The target is a SnoaL-like domain protein from Microbacteriaceae.

Target sequence: MATTETYDIYDAATVPPVVAQYMVAQGDGTDPETIAQAFTSDAHVNDEGIDYNGEDGVRAWLNKTVGESTYTTTLTGQRQDGPDKWTVIAHLEGDFPGGVVDLPFRFTLRGDKIAKLIIAF

Starting antibody Fv, with heavy (HC) and light (LC) chains each numbered sequentially: VH: EVQLVESGGGLMRPGGSLKLSCAASGFTVGSYLMSWVRQTPEKRLEWVAYIMPESSTAYYADTEKGRFTISRDNAKNTLYLQLSSLKIEDTAMYYCVRQQFSLMLFEYWGQGTSVTVSS VL: DIKMTQSPSSMYASLGERVTFTCKASQDVKKYLSWFQQRPGKSPKTLIYRASNLADGVPSRFSGSGSGQDYSLTISSLEYEDMGVYFCLQERKNSATFGGGTKLELK

Predicted complex (target, then binder):
């Protein structure tokens, strides 16, 4: 990855609580239905180019992506991109090609919920 | 609309070289794990090479051992496969494939470009 | 490298039959296994990823199962459009490996 972006060191206490909670829950065995409550009813998720819209779309996406993984995740970076916009960097290590990759999670919030999430390099 | 269009195939003699192109539209080629897969005349599918997202790091099948190079040009949004020291067994339809990393999903396949190696 | 073995190389089945394809890996692939369909004259199409997840747009009559070294693809009720060759692929290791394919023909 050729990036010139600079991020602060990740600190769960300094990002919005819903962001910190989502980043933990997606990988710790939390039920997808519980995770879905963090999203607005009209939320939009784009996961590596695939769009999931609304309650049904987000639930379908969570059922595909939440659960056991062959890689470990360390949250290493954060940046506030606007009043309601945050980026968190997930450092992934595992058996996949390359073994190590940094994957940005880009949040747009509405109140205390996630209105938009883009997961893309 | 995601599209992958391969080109550059042709008829070659053993020992020759050929550069395949895969023009991508609807997405940024540098953000995805991109692959070349080939289908032999016997209809076997063979993985050829991967290139990692946001990196020049690449992996190759053992049978290619230094003969092929995968690369991309982000400015042109194009994936390449340089074929060198061609052998008759390299005869195949070559497909460009986009993968979704988080799901390990082969999302999109191009229509292929044909390479024939004969004396 | 991880070797993938598919057998048989071809099979015949009637419309409405339940059809099961098998794929065996030489090592544990931790469910990093996909199934593809190639209809006559077409490019391959992904059916199943991560052993059991149905790709979008794939009919629900297709399902995948397995773990470790042993994986299966099932068509619950064969339809005419299901003719073609079915391949498995492991991606656990950096050098991805395809199975040899099983050709499905209608009786």
């Amino acid at each position: 990855m050729a990036t010139t972006e600079t991020y602060d060191i990740y600190d769960a206490a300094t990002v919005p609580p819903v962001v910190a909670q989502y980043m933990v829950a997606q990988g710790d065995g939390t039920d997808p239905e519980t995770i879905a409550q963090a999203f607005t009813s009209d939320a939009h998720v784009n996961d590596e180019g695939i769009d999931y819209n609304g309650e049904d779309g987000v639930r379908a996406w969570l059922n595909k992506t939440v659960g056991e993984s062959t890689y470990t995740t360390t949250l290493t970076g954060q940046r506030q991109d606007g009043p309601d916009k945050w980026t968190v960097i997930a450092h992934l290590e595992g058996d996949f090609p390359g073994g190590v990759v940094d994957l940005p999670f880009r949040f747009t919030l509405r109140g205390d919920k996630i209105a938009k999430l883009i997961i893309a390099f | 609309e995601v599209q992958l269009v391969e080109s550059g195939g042709g008829l070659m003699r053993p020992g020759g070289s050929l550069k395949l192109s895969c023009a991508a539209s609807g997405f940024t080629v540098g953000s995805y794990l991109m692959s070349w897969v080939r289908q032999t005349p016997e209809k076997r599918l063979e993985w050829v090479a991967y290139i990692m997202p946001e990196s020049s790091t690449a992996y190759y099948a053992d049978t290619e051992k230094g003969r092929f190079t995968i690369s991309r040009d982000n400015a042109k949004n194009t994936l390449y496969l340089q074929l060198s020291s061609l052998k008759i067994e390299d005869t195949a339809m070559y497909y460009c494939v986009r993968q979704q990393f988080s799901l390990m999903l082969f999302e999109y396949w191009g229509q292929g470009t044909s390479v024939t190696v004969s004396s | 490298d991880i070797k993938m073995t598919q057998s048989p190389s071809s099979m015949y089945a009637s419309l409405g039959e339940r059809v099961t394809f098998t794929c065996k890996a030489s090592q544990d692939v931790k469910k990093y296994l996909s199934w593809f369909q190639q209809r006559p004259g077409k490019s391959p199409k992904t059916l199943i990823y991560r052993a059991s997840n149905l790709a979008d747009g794939v009919p629900s009559r297709f399902s995948g199962s397995g773990s470790g070294q042993d994986y299966s693809l099932t068509i619950s009720s064969l339809e005419y459009e299901d003719m073609g060759v079915y391949f498995c692929l492991q991606e656990r290791k950096n050098s991805a490996t395809f199975g040899g394919g099983t050709k499905l023909e209608l009786k």

All structures and changes in binding described here come from computation rather than measurement.

Carrying HC Leu103Tyr, the binder is predicted to bind about as well as the starting design, which remains the incumbent. The CDR-H3 leucine only grazes target Lys64 and Thr65. Tyrosine rests against target Thr65 and Asp47 and forms a hydrogen bond with Asp47. The bond may simply repay the cost of taking both polar groups away from water.

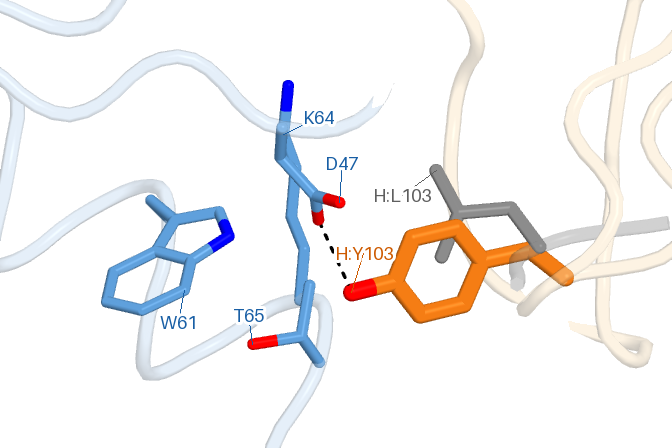
HC Leu103Tyr near target Asp47, Lys64 and Thr65, with the old side chain in gray, the new one in orange and target residues in blue. Here and below, any dashes link polar atoms that lie close in one sampled model; the text follows the consensus of the predictions, so the two can differ.

For the HC Phe101Val variant, the predicted strength of binding grows, and it becomes the incumbent. Both CDR-H3 residues make a backbone hydrogen bond to target Glu48 and sit against target Phe96, Val101 and Phe121. Elsewhere, HC Met104 gains contact with target Pro97, while LC Tyr32 reaches target Asp95 and bonds to the backbone of target Thr70. The smaller side chain may let neighboring loops settle closer while still serving the hydrophobic patch.

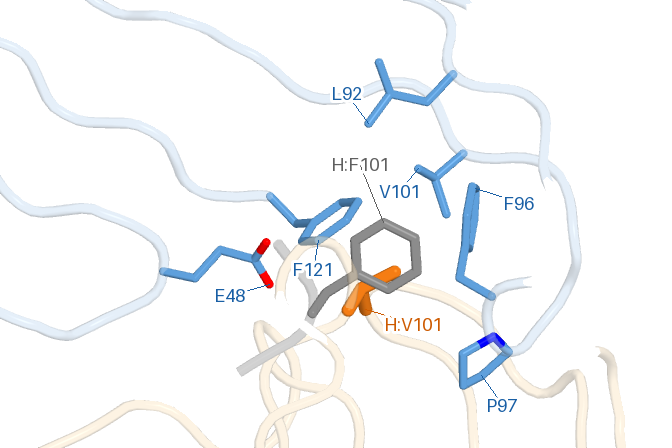
HC Phe101Val with target Glu48, Phe96, Val101 and Phe121.

Incorporating LC Glu91Pro is expected to boost affinity, and the mutation is kept. The CDR-L3 glutamate lies against target Pro97, which the new proline only brushes. LC Tyr32 also loses target Asp95, and LC Asn94 loses its hydrogen bond to the backbone of target Gly98. These losses do not explain the gain. Proline may steady the loop, or it may help to remove a charge from beside a nonpolar ring.

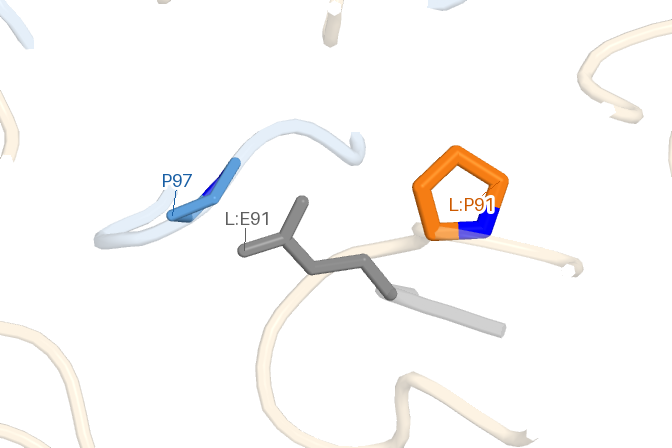
LC Glu91Pro beside target Pro97.

With LC Asp56Tyr, modelled binding is essentially unchanged from the incumbent, so the mutation is set aside. The CDR-L2 aspartate forms a salt bridge with Lys64 on a target helix, whereas tyrosine finds no lasting partner. The bridge appears to contribute little, as is common for charge pairs exposed to water.

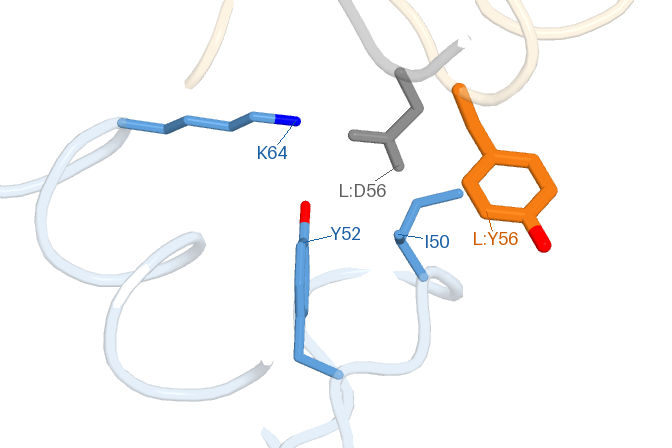
LC Asp56Tyr with target Ile50, Tyr52 and Lys64.

For the LC Arg50Met variant, the computed strength of binding holds roughly level, and the incumbent stays. This CDR-L2 arginine only skims target Lys64, Thr65 and Glu68, and methionine makes no consistent contact. Giving up the positive charge seems to cost little at so marginal a position.

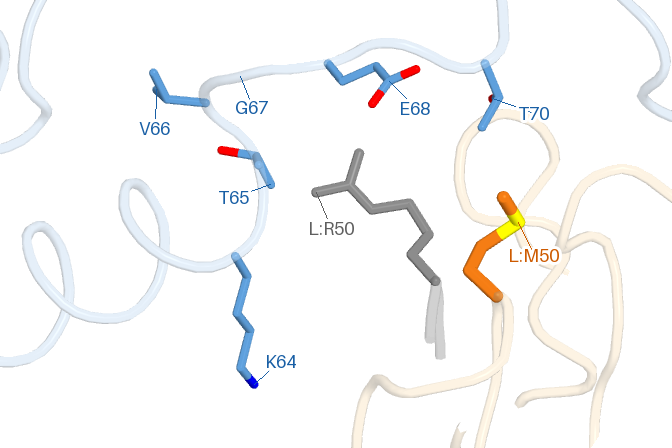
LC Arg50Met near target Lys64, Thr65 and Glu68.

Introducing HC Pro53Met is predicted to reduce affinity, and the variant is dropped. Proline in CDR-H2 sits against Phe121, the last residue of the target sequence, and methionine does too. The contacts therefore do not account for the loss. Proline's ring restricts the backbone, so a flexible replacement may hold the loop in shape less well.

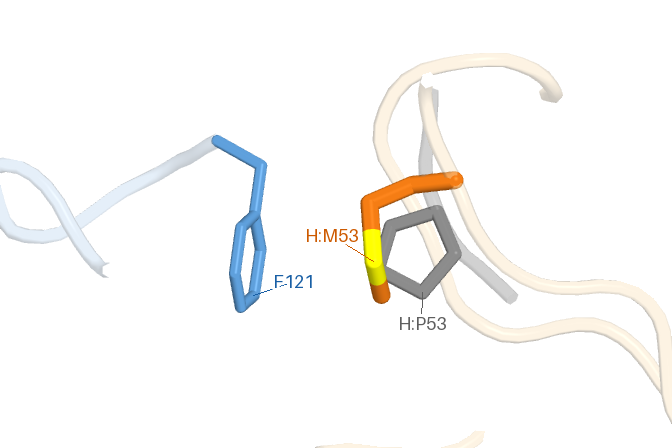
HC Pro53Met beside target Phe121.

Carrying LC Arg92Tyr, the binder is modelled as about equal to the incumbent, which is retained. The CDR-L3 arginine both lies against target Asp95 and forms a salt bridge with it. Tyrosine keeps the contact without the charge pairing, suggesting that the bridge is dispensable.

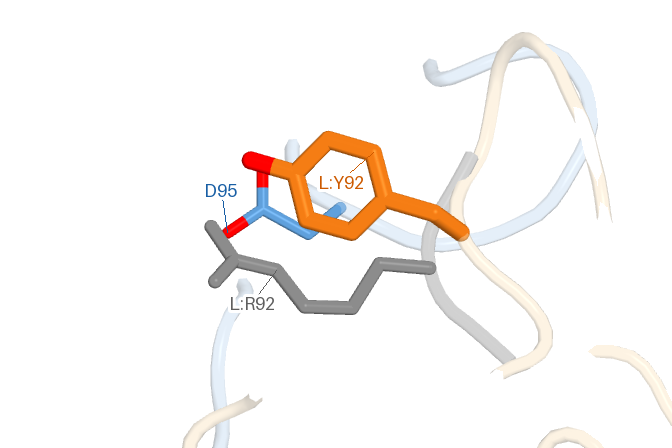
LC Arg92Tyr beside target Asp95.

For the HC Gln100Arg/LC Pro91Glu variant, predicted binding weakens sharply, and neither mutation is kept. Arginine in CDR-H3 preserves glutamine's hydrogen bond to the backbone of target Asp47 and its contact with target Glu48, adding a salt bridge to Asp47 and contact with target Ile50. The restored LC glutamate again meets target Pro97, and LC Asn94 regains its bond to target Gly98. The added contacts do not explain the result. Undoing the favorable LC Glu91Pro probably contributes, but this variant cannot divide the loss between its mutations.

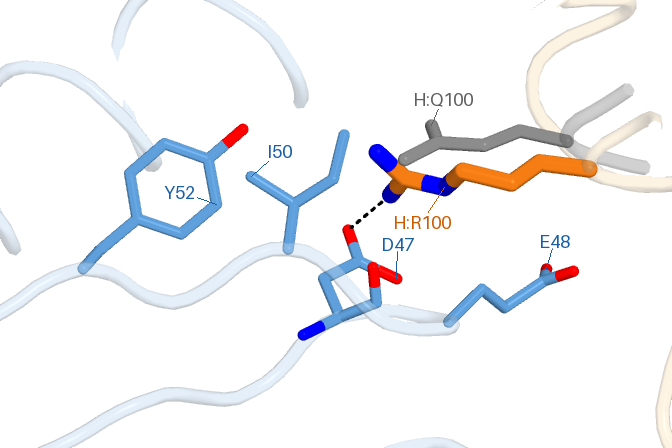
HC Gln100Arg with target Asp47, Glu48, Ile50 and Tyr52.

Incorporating HC Pro53Trp is expected to cut affinity greatly, so the incumbent stands. Proline fits against target Phe121, but with tryptophan the complex cannot be placed reliably, leaving its contacts unknown. Together with the methionine result, this suggests a need for proline's compact shape or backbone restraint that extra hydrophobic surface cannot meet.

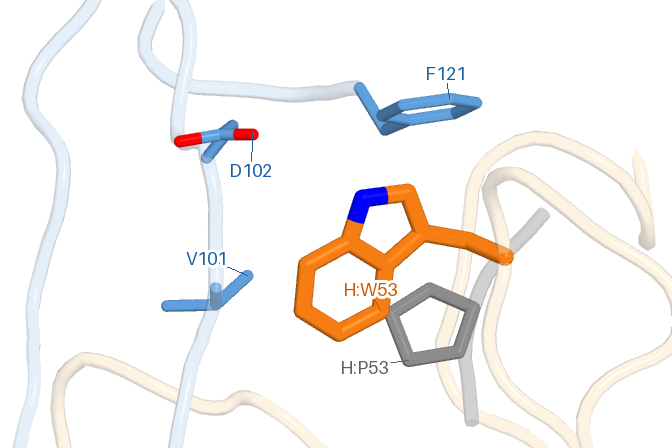
HC Pro53Trp with target Val101, Asp102 and Phe121.

With HC Ser102Thr/LC Arg50Val, the binder is predicted to improve on the incumbent and replaces it. Like serine, the CDR-H3 threonine hydrogen-bonds to target Glu48 through both backbone and side chain and rests against target Tyr71. The LC valine gives up arginine's faint contacts and makes no stable ones. Threonine's extra methyl group may fit more snugly or stiffen the loop while preserving the hydroxyl, though neither mutation is tested alone.

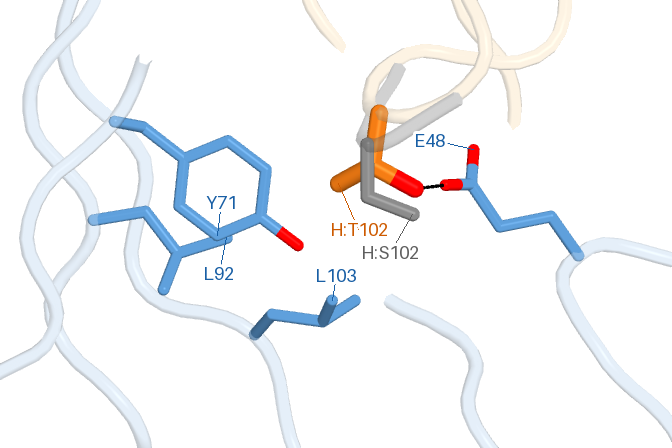
HC Ser102Thr with target Glu48, Tyr71, Leu92 and Leu103.

For the HC Val101Met/LC Pro91Met variant, computed binding falls steeply, and the pair is discarded. The HC methionine keeps valine's backbone bond and hydrophobic partners, and the LC methionine presses more closely on target Pro97. LC Tyr32 regains target Asp95, but HC Met104 loses it, and HC Thr102 loses its backbone bond to target Glu48. Longer, flexible side chains may disturb the seating of CDR-H3, although the effect of each is unresolved.

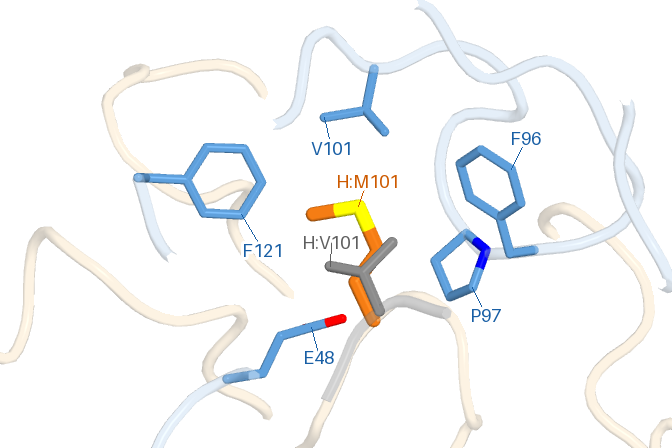
HC Val101Met with target Glu48, Phe96, Pro97, Val101 and Phe121.

Introducing HC Met52Phe/LC Arg92Asn is predicted to lower affinity, and the incumbent stays. In CDR-H2, phenylalanine retains methionine's contacts with target Pro97 and Gly98 and extends to target Val101. The LC asparagine loses the salt bridge and hardly reaches target Asp95. Since tyrosine does without that bridge, lost surface contact or an awkward fit of the phenylalanine ring is a likelier cause than lost charge.

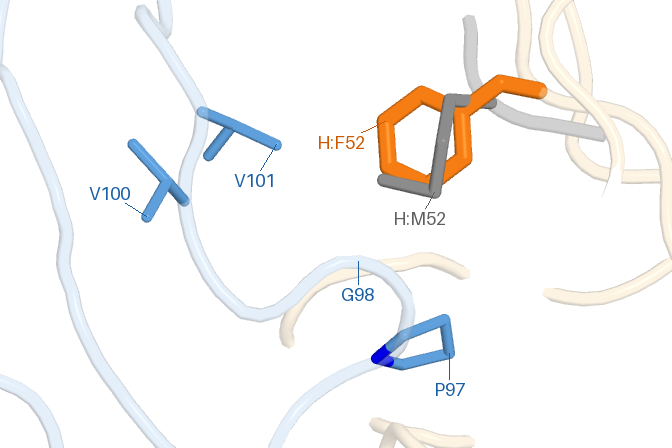
HC Met52Phe with target Pro97, Gly98, Val100 and Val101.

Carrying HC Tyr50Leu/Tyr59Met, the binder is expected to bind much like the incumbent, and the pair is not adopted. Both positions are in CDR-H2. Leucine keeps contact with target Pro97 but lacks the hydroxyl that bonds to the backbone of target Gly98, and methionine only grazes Gly98, which HC Tyr59 lies against. HC Met104 loses target Asp95. LC Lys30 gains contact and a backbone hydrogen bond with target Glu68, while LC Asp28 comes near that same negative charge. The gains and losses may cancel.

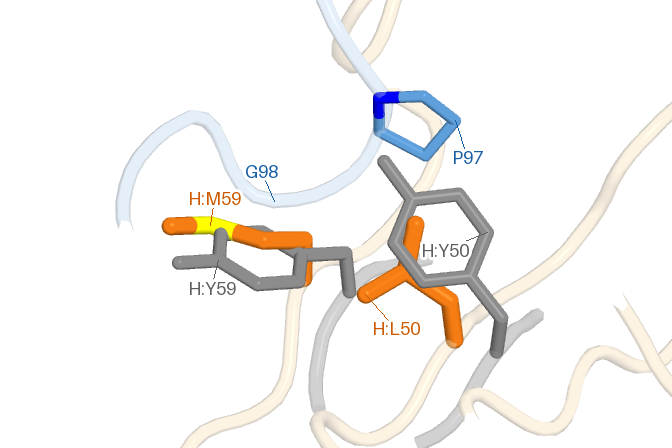
HC Tyr50Leu/Tyr59Met beside target Pro97 and Gly98.

For the variant with HC Gln100Arg alone, the predicted strength of binding shrinks, and glutamine is retained. Both residues bond to the backbone of target Asp47 and Glu48 and contact target Glu48 and Ile50, with no salt bridge this time. LC Lys30 and Asp28 again approach target Glu68, while HC Val101 loses contact with target Val101. Despite the acidic surroundings, arginine may be too long for the site or too costly to withdraw from water.

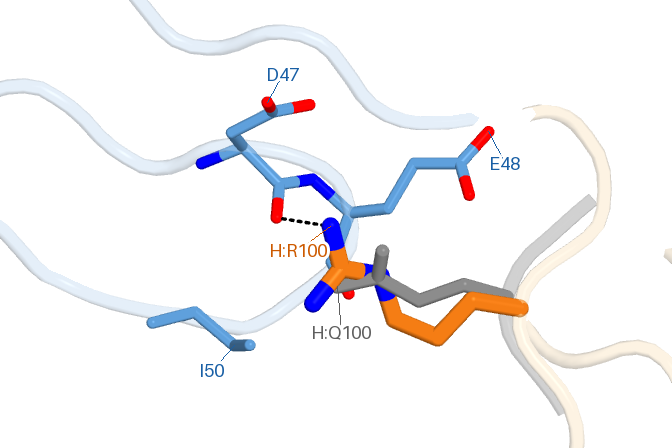
HC Gln100Arg with target Asp47, Glu48 and Ile50.

Incorporating LC Arg92Val is not expected to alter affinity appreciably, and the incumbent remains. Valine loses arginine's salt bridge but stays against target Asp95. As with tyrosine, keeping that surface covered appears to be enough.

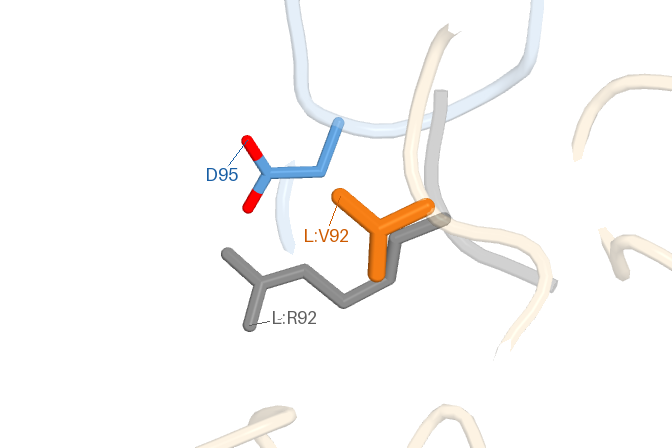
LC Arg92Val beside target Asp95.

With HC Ser31Pro/LC Tyr49Arg, modelled binding improves over the incumbent, and both mutations are carried forward. Proline in CDR-H1, like serine, only brushes target Phe121. In the LC framework, tyrosine's hydrogen bond to target Lys64 gives way to a close approach of two positive charges, which is normally unfavorable. Elsewhere, HC Arg98 gains a bond to the backbone of target Gly49 and HC Tyr108 meets target Ile50, while HC Val101 loses target Val101. The benefit may come indirectly from this adjusted fit, and cannot be assigned to either mutation.

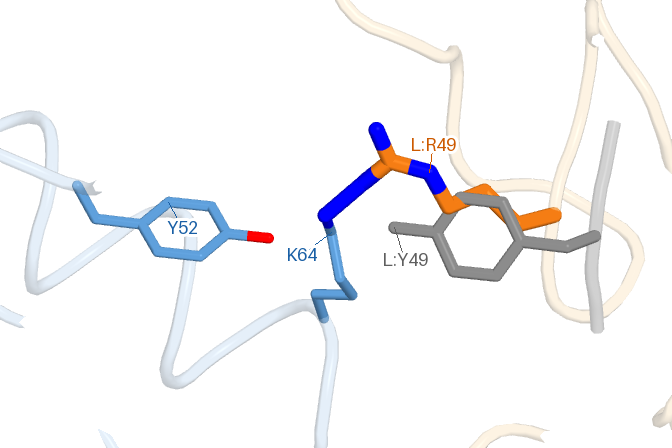
LC Tyr49Arg with target Tyr52 and Lys64.

For the HC Pro53Ser variant, predicted binding drops greatly, and the mutation is rejected. Serine still touches target Phe121, but the binder shifts on the target. HC Leu33 loses target Pro97, and HC Met52 loses both Pro97 and Gly98. New contacts of HC Tyr32, Trp47 and Tyr50 with target Glu48, Pro97 and Gly98, respectively, apparently do not compensate. With small and large replacements all faring worse, proline's control of the loop seems more important than size alone.

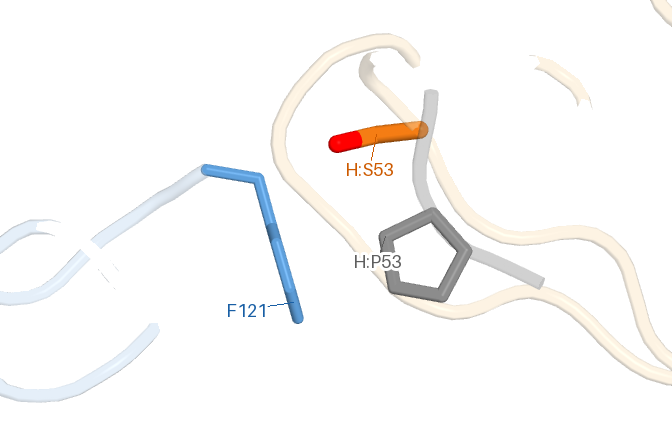
HC Pro53Ser beside target Phe121.

The best design overall carries HC Ser31Pro/Phe101Val/Ser102Thr and LC Tyr49Arg/Arg50Val/Glu91Pro. It is predicted to bind far better than the starting design, and its interface is modelled with confidence.

Final sequence: VH: EVQLVESGGGLMRPGGSLKLSCAASGFTVGPYLMSWVRQTPEKRLEWVAYIMPESSTAYYADTEKGRFTISRDNAKNTLYLQLSSLKIEDTAMYYCVRQQVTLMLFEYWGQGTSVTVSS VL: DIKMTQSPSSMYASLGERVTFTCKASQDVKKYLSWFQQRPGKSPKTLIRVASNLADGVPSRFSGSGSGQDYSLTISSLEYEDMGVYFCLQPRKNSATFGGGTKLELK

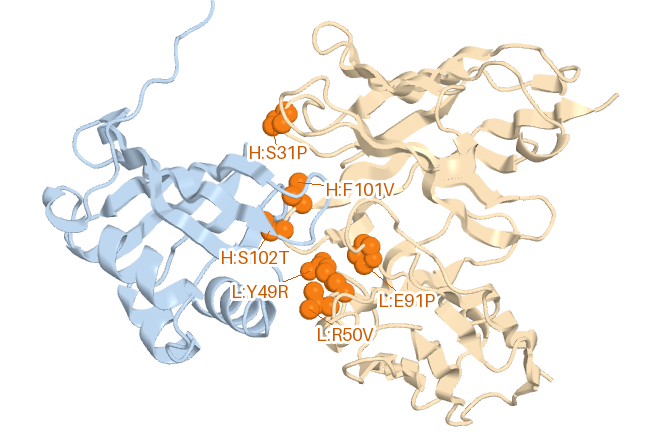
The final complex, with the target in pale blue, the binder in pale orange and side chains that differ from the start as orange spheres.

Against this target, the predictions favor a CDR-H3 that hydrogen-bonds along target Asp47 to Gly49 and fits compactly against target Phe96 and Phe121. That means neutral glutamine at HC 100, a small hydrophobic residue such as valine at HC 101, and a small hydroxyl-bearing residue at HC 102 to engage target Glu48. They also favor proline at HC 53, against target Phe121, and at LC 91, near target Pro97. HC Leu33, Tyr50, Met52 and Met104 give that Pro97 a largely nonpolar surround, and LC 92 can be charged, aromatic or aliphatic, apparently provided it still covers target Asp95.

The predictions argue against replacing HC Pro53, putting arginine at HC 100, or placing methionines at HC 101 and LC 91 together. The salt bridges to target Lys64 and Asp95 appear optional, and an added contact is no guarantee of a gain. Compact side chains that preserve loop shape and backbone hydrogen bonds are the better prospect for predicted affinity.